# Substitutions in an antibody Fv directed at a chemosensory protein

The starting design was an antibody Fv that took up no reliably defined position on its target, a chemosensory protein. The structures and binding effects described here, however plausible, were computed rather than measured.

Target: MQTRYALVLCCVVAACVAQTQRPPVSDSALEDALQDKRFIQRQLKCALGEAPCDPIGKRLKTLAPLVLRGACPQCTPQETKQIQRTLSYVQRNFPQQWAKIVRQYAG

Starting design: VH: QVQLVQSGAEVKKPGASVKVSCKASGYTFLTSAIEWVRQAPRQGLEWMGEIITGSGLTRLNQKFKDRVTMTRDTSTSTVYMELSSLRSEDTAVYYCARDDFDADEEYWGQGTLVTVSS VL: DIVMTQTPLSLSVTPGQPASISCRSSQSVVAGDGSSDLYWYLHKPGQPPQLLIYEASKRASGVPDRFSGSGSGTDFTLKISRVEAEDVGVYYCMQARYLPETFGGGTKVEIK

The two are predicted to dock like this:
Amino acid sequence: MQTRYALVLCCVVAACVAQTQRPPVSDSALEDALQDKRFIQRQLKCALGEAPCDPIGKRLKTLAPLVLRGACPQCTPQETKQIQRTLSYVQRNFPQQWAKIVRQYAG
Amino acid sequence: QVQLVQSGAEVKKPGASVKVSCKASGYTFLTSAIEWVRQAPRQGLEWMGEIITGSGLTRLNQKFKDRVTMTRDTSTSTVYMELSSLRSEDTAVYYCARDDFDADEEYWGQGTLVTVSS
Amino acid sequence: DIVMTQTPLSLSVTPGQPASISCRSSQSVVAGDGSSDLYWYLHKPGQPPQLLIYEASKRASGVPDRFSGSGSGTDFTLKISRVEAEDVGVYYCMQARYLPETFGGGTKVEIK
Repeated sequence: MQTRYALVLCCVVAACVAQTQRPPVSDSALEDALQDKRFIQRQLKCALGEAPCDPIGKRLKTLAPLVLRGACPQCTPQETKQIQRTLSYVQRNFPQQWAKIVRQYAG
Repeated sequence: QVQLVQSGAEVKKPGASVKVSCKASGYTFLTSAIEWVRQAPRQGLEWMGEIITGSGLTRLNQKFKDRVTMTRDTSTSTVYMELSSLRSEDTAVYYCARDDFDADEEYWGQGTLVTVSS
Repeated sequence: DIVMTQTPLSLSVTPGQPASISCRSSQSVVAGDGSSDLYWYLHKPGQPPQLLIYEASKRASGVPDRFSGSGSGTDFTLKISRVEAEDVGVYYCMQARYLPETFGGGTKVEIK
């Protein structure tokens, strides 16, 4: 079963660059996904090249430069808030990994 | 080589506090969480909480939230767990463990026996 | 809190024979990537706990291939294909999907 939490991360990240309609993500679903630290750690390790990526991780790597630069011309206000919440959460809870990701993907 | 080295055994009276240290070496301290797990005599394992070493943020088992404090000292790569208002049922071996990206490996401290007796 | 129920409470096994331990969670422990945040530990006398299986079915580094994990969602199994003397101890399942992380009650494995 594809879980809604992988979809939540993909939808939040993809909202910055996608033109197509996507299901809305509730704030409670986002918070639940963010609290799963082992899932977040697996995605961060994939983005840093320290572990293999699944298809979701590969998509997140492709979008990371755009998300980090704040490029989301088509985001709804809710999507913008959720992206900012996700970035702030990673910065606060994974500061060393965040610094590496910023250096690698944003320049 | 990753190591977690804990402070030595403690004997405490009911109502006192104990502070157990866990010194990490052999990896980048700020990239992981340190979790605390205890085992009372003839009991199973019980998760107490964790500290994110990079931020100092803690997530605590609500069973202990009012009595447990977790802190870290980044300059010595050391985590501390302090349990206050000790009761006899807090007699246990207390373990620290590294929760890491590399889930195929996990590292545990040697354990610290805390005995609470009058 | 997620309740983790292990069966049996103890096993007495003839060396070289298989052993099987069941773990059931009170709700699904599937993570966002479809993996199960279900872990198996061995606690040997006088040693700290040792990780055997992570993500329900993946063997930790250095763990012999006679240990295998299976299951998803709420029902999980640890199997030891041939029990050896060094496998004596108490086995715990643990879920890490939801806080607090919770362990099963343990299964003591002994050699006959």

Numbering is sequential along each chain. Binder residues are marked VH or VL, and unmarked residues belong to the target.

## CDR-H2 and CDR-L1

Round 1 tested VH Ile52→Phe in CDR-H2, where the isoleucine had no assignable contacts. Introduced into this binder, the substitution was a large improvement for predicted binding and became the running best. The ring lay against Lys37, Asn93 and Phe94, and its broad, flat face probably anchored the loop better than a branched side chain could.

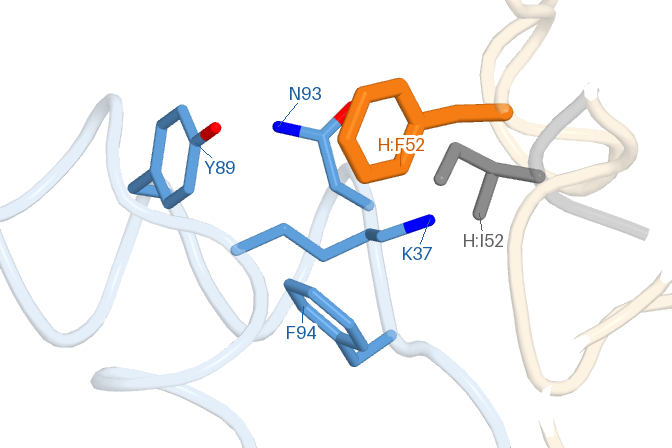
VH Ile52→Phe, with the old side chain gray, the new one orange, and target Lys37, Tyr89, Asn93 and Phe94 blue. The close-ups each come from a single predicted structure, whose polar contacts are dashed; the text goes by what most predictions agree on, which may be fewer bonds.

Round 2 combined VH Ala103→Asp/VL Gly32→Leu/VL Asp37→Leu. The CDR-H3 alanine had no consistent partner; in CDR-L1, the glycine grazed Phe39 and the aspartate formed a salt bridge with Arg42, close to the like-charged Asp36. Carrying these substitutions, the binder was predicted to attach far less firmly, and they were dropped. No clear pose emerged. Loss of the salt bridge was a plausible cause, although it was not isolated.

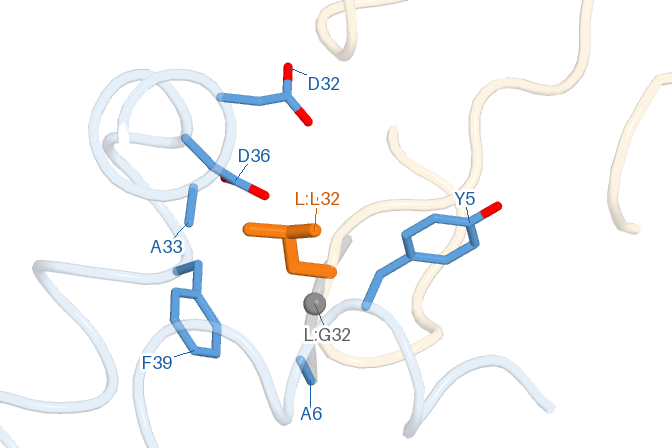
VL Gly32→Leu, with target residues including Ala33, Asp36 and Phe39.

Round 3 paired VH Gly54→Ala/VL Gly32→Leu. The VH glycine had brushed Arg92 and Pro95, and the VL glycine Phe39. In terms of modelled binding, the pair improved on the running best and was carried forward. The alanine rested on Pro95 and the leucine on Val8, Ala33 and Phe39, while VH Arg59 gained packing against Gln35 and VL Ser35 a hydrogen bond to Arg42. Added nonpolar contact probably helped, though neither substitution could be credited alone.

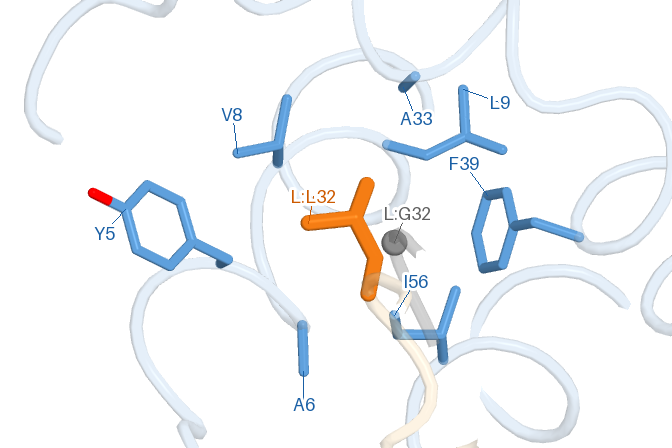
VL Gly32→Leu, with target residues including Val8, Ala33 and Phe39.

## CDR-L3 and the charged contacts

Round 4 made VL Tyr98→His in CDR-L3, where the tyrosine skimmed Asp32 and Gln35. The predicted outcome was essentially no change in affinity, and tyrosine stayed. Histidine only grazed Asp32, and VL Asp33 lost its packing against Asp54. Neither ring appeared to contribute much.

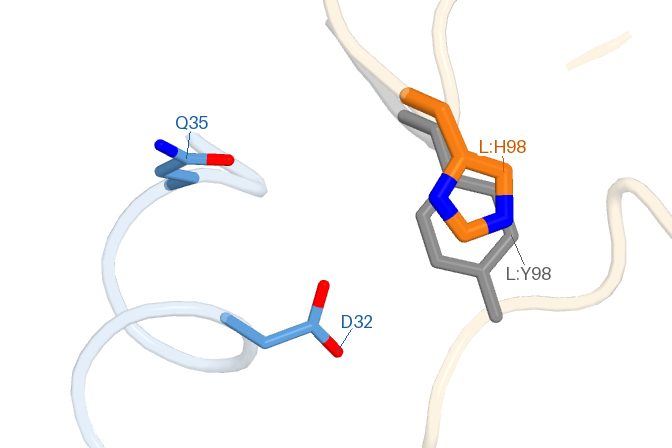
VL Tyr98→His beside target Asp32 and Gln35.

Round 5 introduced VH Ser55→Asp/VH Ala103→Trp/VL Asp37→Trp. The serine had lain against Arg92 and hydrogen-bonded to Asn93, the alanine had brushed Arg38, and the aspartate had paired with Arg42. With these substitutions, the complex was expected to be far less stable, and they were discarded. The variant had no dependable pose. Crowding by tryptophan or the loss of polar contacts could each have contributed.

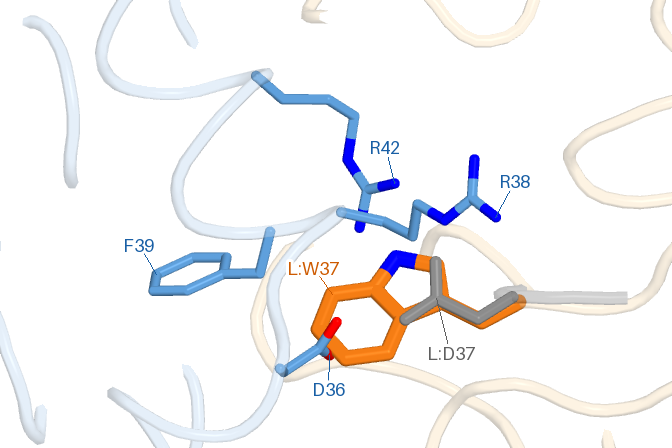
VL Asp37→Trp, overlaid on the earlier design's pose, with target Asp36, Arg38, Phe39 and Arg42.

Round 6 tested VH Ala103→Asp alone, replacing the alanine at the fringe of Arg38. The mutant was classified as neutral for predicted affinity and was not retained. The aspartate made only glancing contact with Lys45, apparently too little for its charge to matter. By itself, it therefore did not account for round 2.

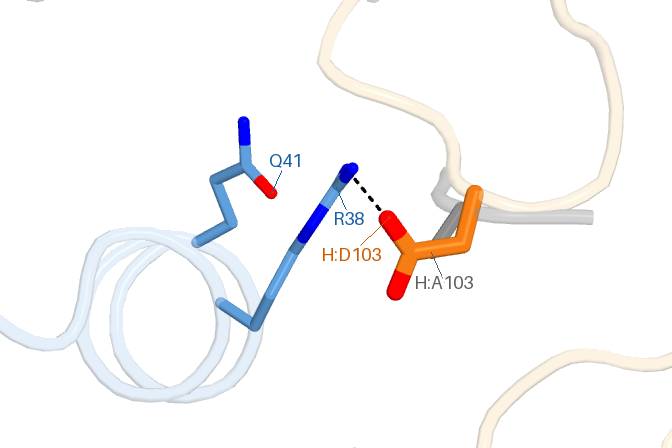
VH Ala103→Asp with target Arg38 and Gln41.

Round 7 combined VH Glu35→Arg/VH Arg59→Gly/VH Phe101→Thr. The glutamate had formed salt bridges with Lys37 and Arg38, the arginine had rested on Gln35 and hydrogen-bonded to its backbone, and the phenylalanine had covered Gln41 and Phe94. Introduced together, they were a large setback for predicted binding and were rejected. The pose became uncertain, plausibly because a positive charge now faced basic residues while the smaller side chains gave up packing.

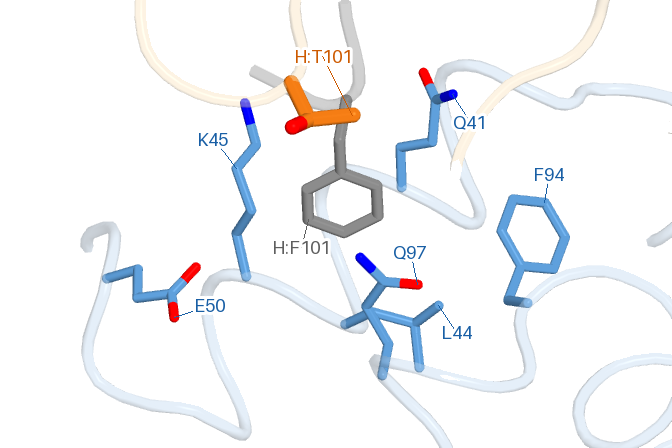
VH Phe101→Thr, overlaid on the earlier design's pose, with target residues including Gln41, Lys45 and Phe94.

Round 8 made VH Ala54→Leu/VL Asp33→Glu/VL Gly34→Ser. The alanine had sat on Pro95, the aspartate had lain against Phe39 and Asp54 while pairing with Arg42, and the glycine had lacked a lasting partner. Carrying this set, the binder was expected to attach much less firmly, so the running best stood. No pose could be assigned. Since charge was conserved, side-chain size or lost glycine flexibility seemed the likelier causes.

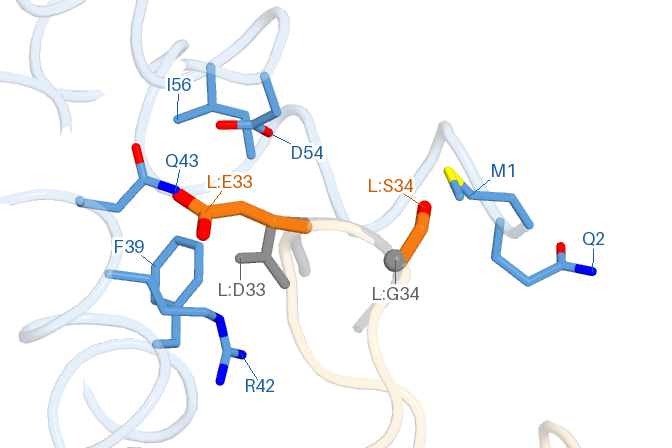
VL Asp33→Glu/VL Gly34→Ser, overlaid on the earlier design's pose, with target residues including Phe39, Arg42 and Asp54.

## The VL surface facing Arg38 and Arg42

Round 9 paired VL Ser35→Asn/VL Leu99→Phe. The serine had both packed against and hydrogen-bonded to Arg42, and the leucine had rested on Gln35. In terms of computed binding, this was a step backward from the running best and was not kept. Asparagine met Arg42 without the hydrogen bond, and phenylalanine scarcely reached Gln35. Either loosened contact might have contributed.

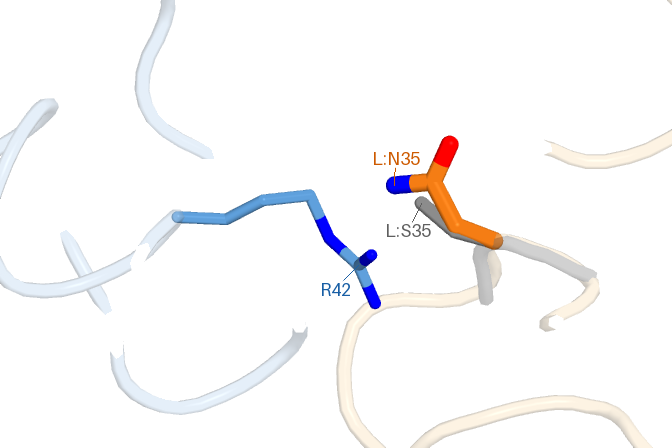
VL Ser35→Asn beside target Arg42.

Round 10 tested VL Tyr39→Arg, whose original ring lay against Arg38. The prediction was little change in affinity, and tyrosine was retained. The new arginine preserved the packing but brought a like charge close to Arg38, a repulsion that nearby binder carboxylates may have softened.

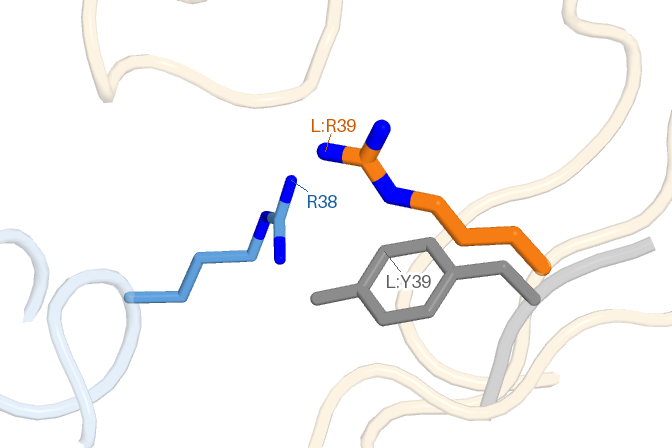
VL Tyr39→Arg beside target Arg38.

Round 11 made VL Ser35→Gln, again replacing the hydroxyl bonded to Arg42. The modelled complex was about as stable as before, and serine stayed. Glutamine kept the packing without the hydrogen bond, suggesting that the bond was dispensable and that its loss alone did not explain round 9.

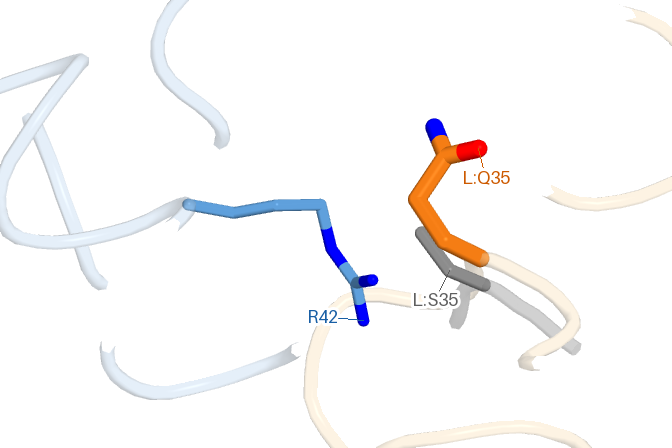
VL Ser35→Gln beside target Arg42.

## The VH loops and their VL neighbours

Round 12 introduced VH Asp100→Glu in CDR-H3, where the aspartate grazed Gln41. The mutant was computed to be affinity-neutral and was set aside. Glutamate found no consistent partner, although VH Thr28 settled against Gln96. The substituted position appeared peripheral.

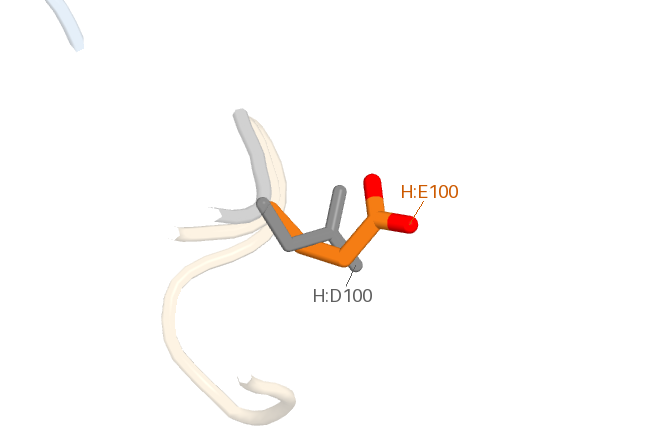
VH Asp100→Glu, with no target residue near enough to be drawn.

Round 13 tested VH Ala103→Val at the position lightly contacting Arg38. In this binder it was a neutral change for predicted binding and was not adopted. Valine merely brushed Lys45. VH Thr28 gained packing against Gln96 and VH Ser32 a hydrogen bond to Gln41; why these brought no benefit was unclear.

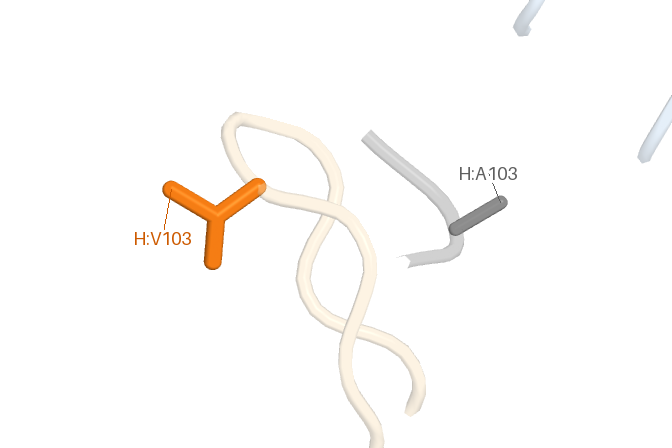
VH Ala103→Val, with the old binder overlaid on the new pose and no target residue near enough to be drawn.

Round 14 made VH Glu50→Phe in CDR-H2, where the glutamate formed a salt bridge with Lys37. Carrying it, the binder was predicted to attach about as firmly, and glutamate stayed. The ring and VH Ala33 both pressed against Lys37, while VH Arg59 lost its hold on Gln35. Packing along the lysine's hydrocarbon stem may have offset the losses.

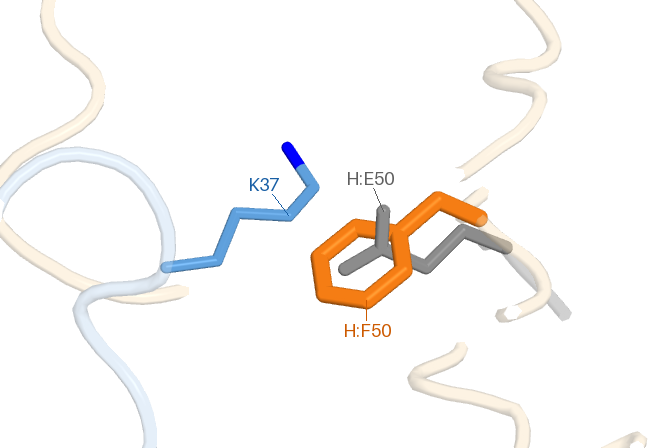
VH Glu50→Phe beside target Lys37.

Round 15 combined VH Leu30→Val/VH Ala54→Tyr/VL Asp33→Met. The leucine had skimmed Pro95, the alanine had rested on it, and the aspartate had engaged Phe39, Asp54 and Arg42. For predicted binding, this was a large step backward from the running best and was dropped. The pose was unresolved. As in round 8, VH Ala54 was enlarged and VL Asp33 replaced, so crowding at Pro95 could not be separated from disruption at Arg42.

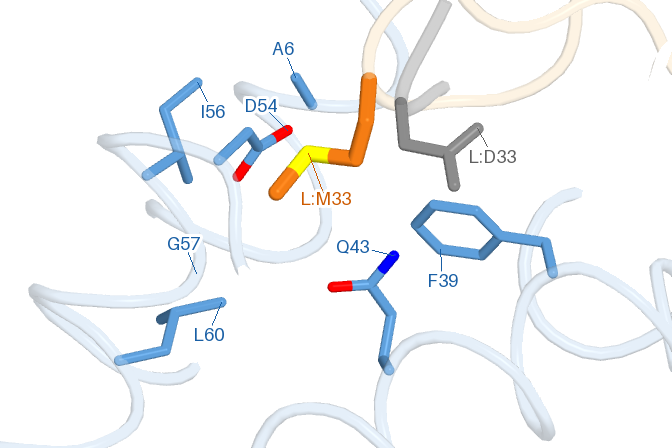
VL Asp33→Met, with target residues including Phe39, Gln43, Asp54 and Ile56.

Round 16 introduced VH Thr31→Asn/VH Ala103→Asp/VL Glu101→Tyr. The CDR-H1 threonine had lain against Gln96, while the alanine and the CDR-L3 glutamate had each grazed Arg38. The predicted outcome was a gain of affinity, and the variant became the running best.

Asparagine kept the packing and hydrogen-bonded to Gln97 and the Gln96 backbone, aspartate formed a salt bridge with Arg38, and tyrosine brushed Lys37 and Arg38. VH Thr28 gained packing and a hydrogen bond with Gln96, and the VL Arg97 backbone bonded to Gln35. Salt bridges from VH Glu35 to Arg38 and VL Glu55 to Arg42 disappeared, as did VH Arg59 packing against Gln35. The new polar network probably outweighed these losses. Because the aspartate alone had been neutral, the gain apparently required at least one accompanying substitution.

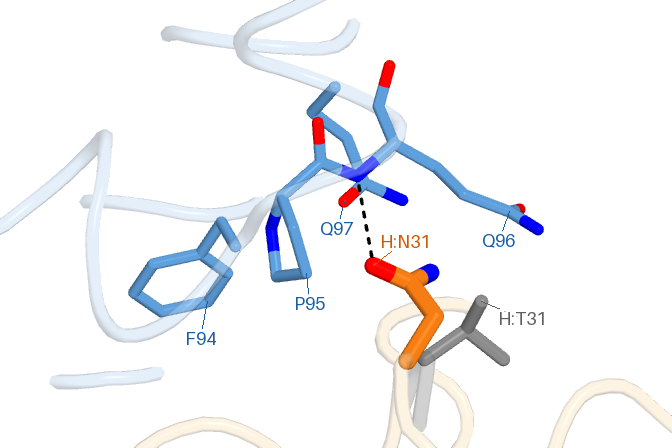
VH Thr31→Asn with target Phe94, Pro95, Gln96 and Gln97.

Round 17 tested VL Ser36→Asp at a CDR-L1 position without a regular target contact. The complex was expected to be about as stable as before, and serine was retained. The aspartate likewise found no partner, which probably explained the result, although the salt bridge from VL Glu55 to Arg42 returned.

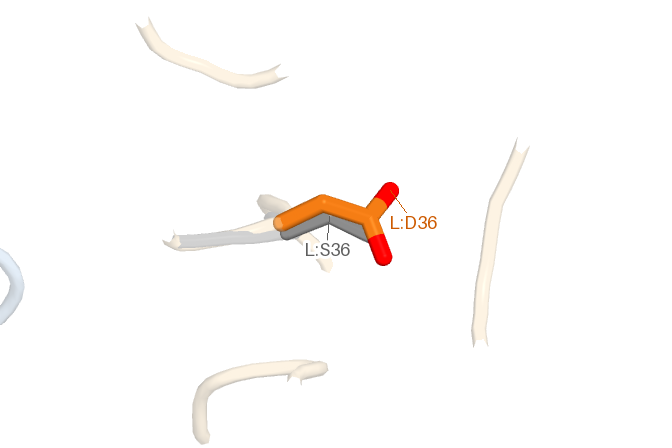
VL Ser36→Asp, with no target residue near enough to be drawn.

## The assembled interface

The overall best was the round 16 design, carrying VH Thr31→Asn/Ile52→Phe/Gly54→Ala/Ala103→Asp and VL Gly32→Leu/Glu101→Tyr. It had a well-defined modelled interface and was predicted to bind far better than the start.

Final design: VH: QVQLVQSGAEVKKPGASVKVSCKASGYTFLNSAIEWVRQAPRQGLEWMGEIFTASGLTRLNQKFKDRVTMTRDTSTSTVYMELSSLRSEDTAVYYCARDDFDDDEEYWGQGTLVTVSS VL: DIVMTQTPLSLSVTPGQPASISCRSSQSVVALDGSSDLYWYLHKPGQPPQLLIYEASKRASGVPDRFSGSGSGTDFTLKISRVEAEDVGVYYCMQARYLPYTFGGGTKVEIK

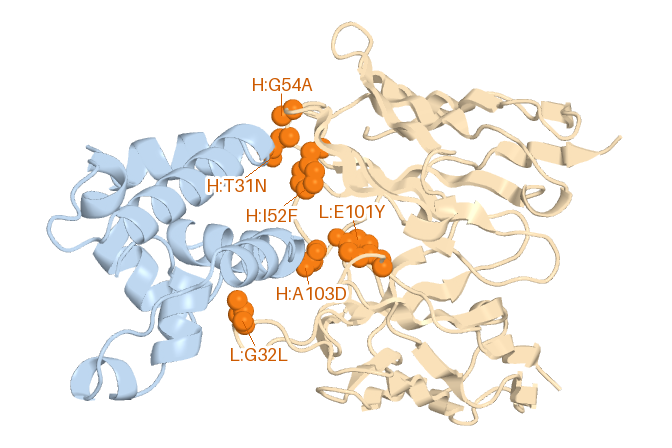
The final complex, with the target pale blue, the binder pale orange, and side chains differing from the start shown as orange spheres.

The predictions favored carboxylates facing the target's basic helix: VH Glu35, VH Glu50 and VH Asp99 at Lys37; VH Asp99 and VH Asp103 at Arg38; VL Asp33 and VL Asp37 at Arg42; and VH Asp102 at Lys45. VL Arg97 complemented the acidic Asp32 and Asp36. Around these charges, they favored aromatic rings at VH 52 and VH 101 against Lys37 and Phe94, a small nonpolar residue at VH 54 against Pro95, and an aliphatic residue at VL 32 against Ala33 and Phe39. Short hydrogen-bonding side chains at VH 28, VH 31 and VH 55 suited the stretch from Asn93 to Gln97.

Some variation was tolerated at VH 50, VH 100, VH 103, VL 35, VL 36, VL 39 and VL 98. The predictions argued against combinations that replaced VL Asp37, enlarged VH Ala54 while replacing VL Asp33, or reversed the charge of VH Glu35 while stripping away neighbouring packing.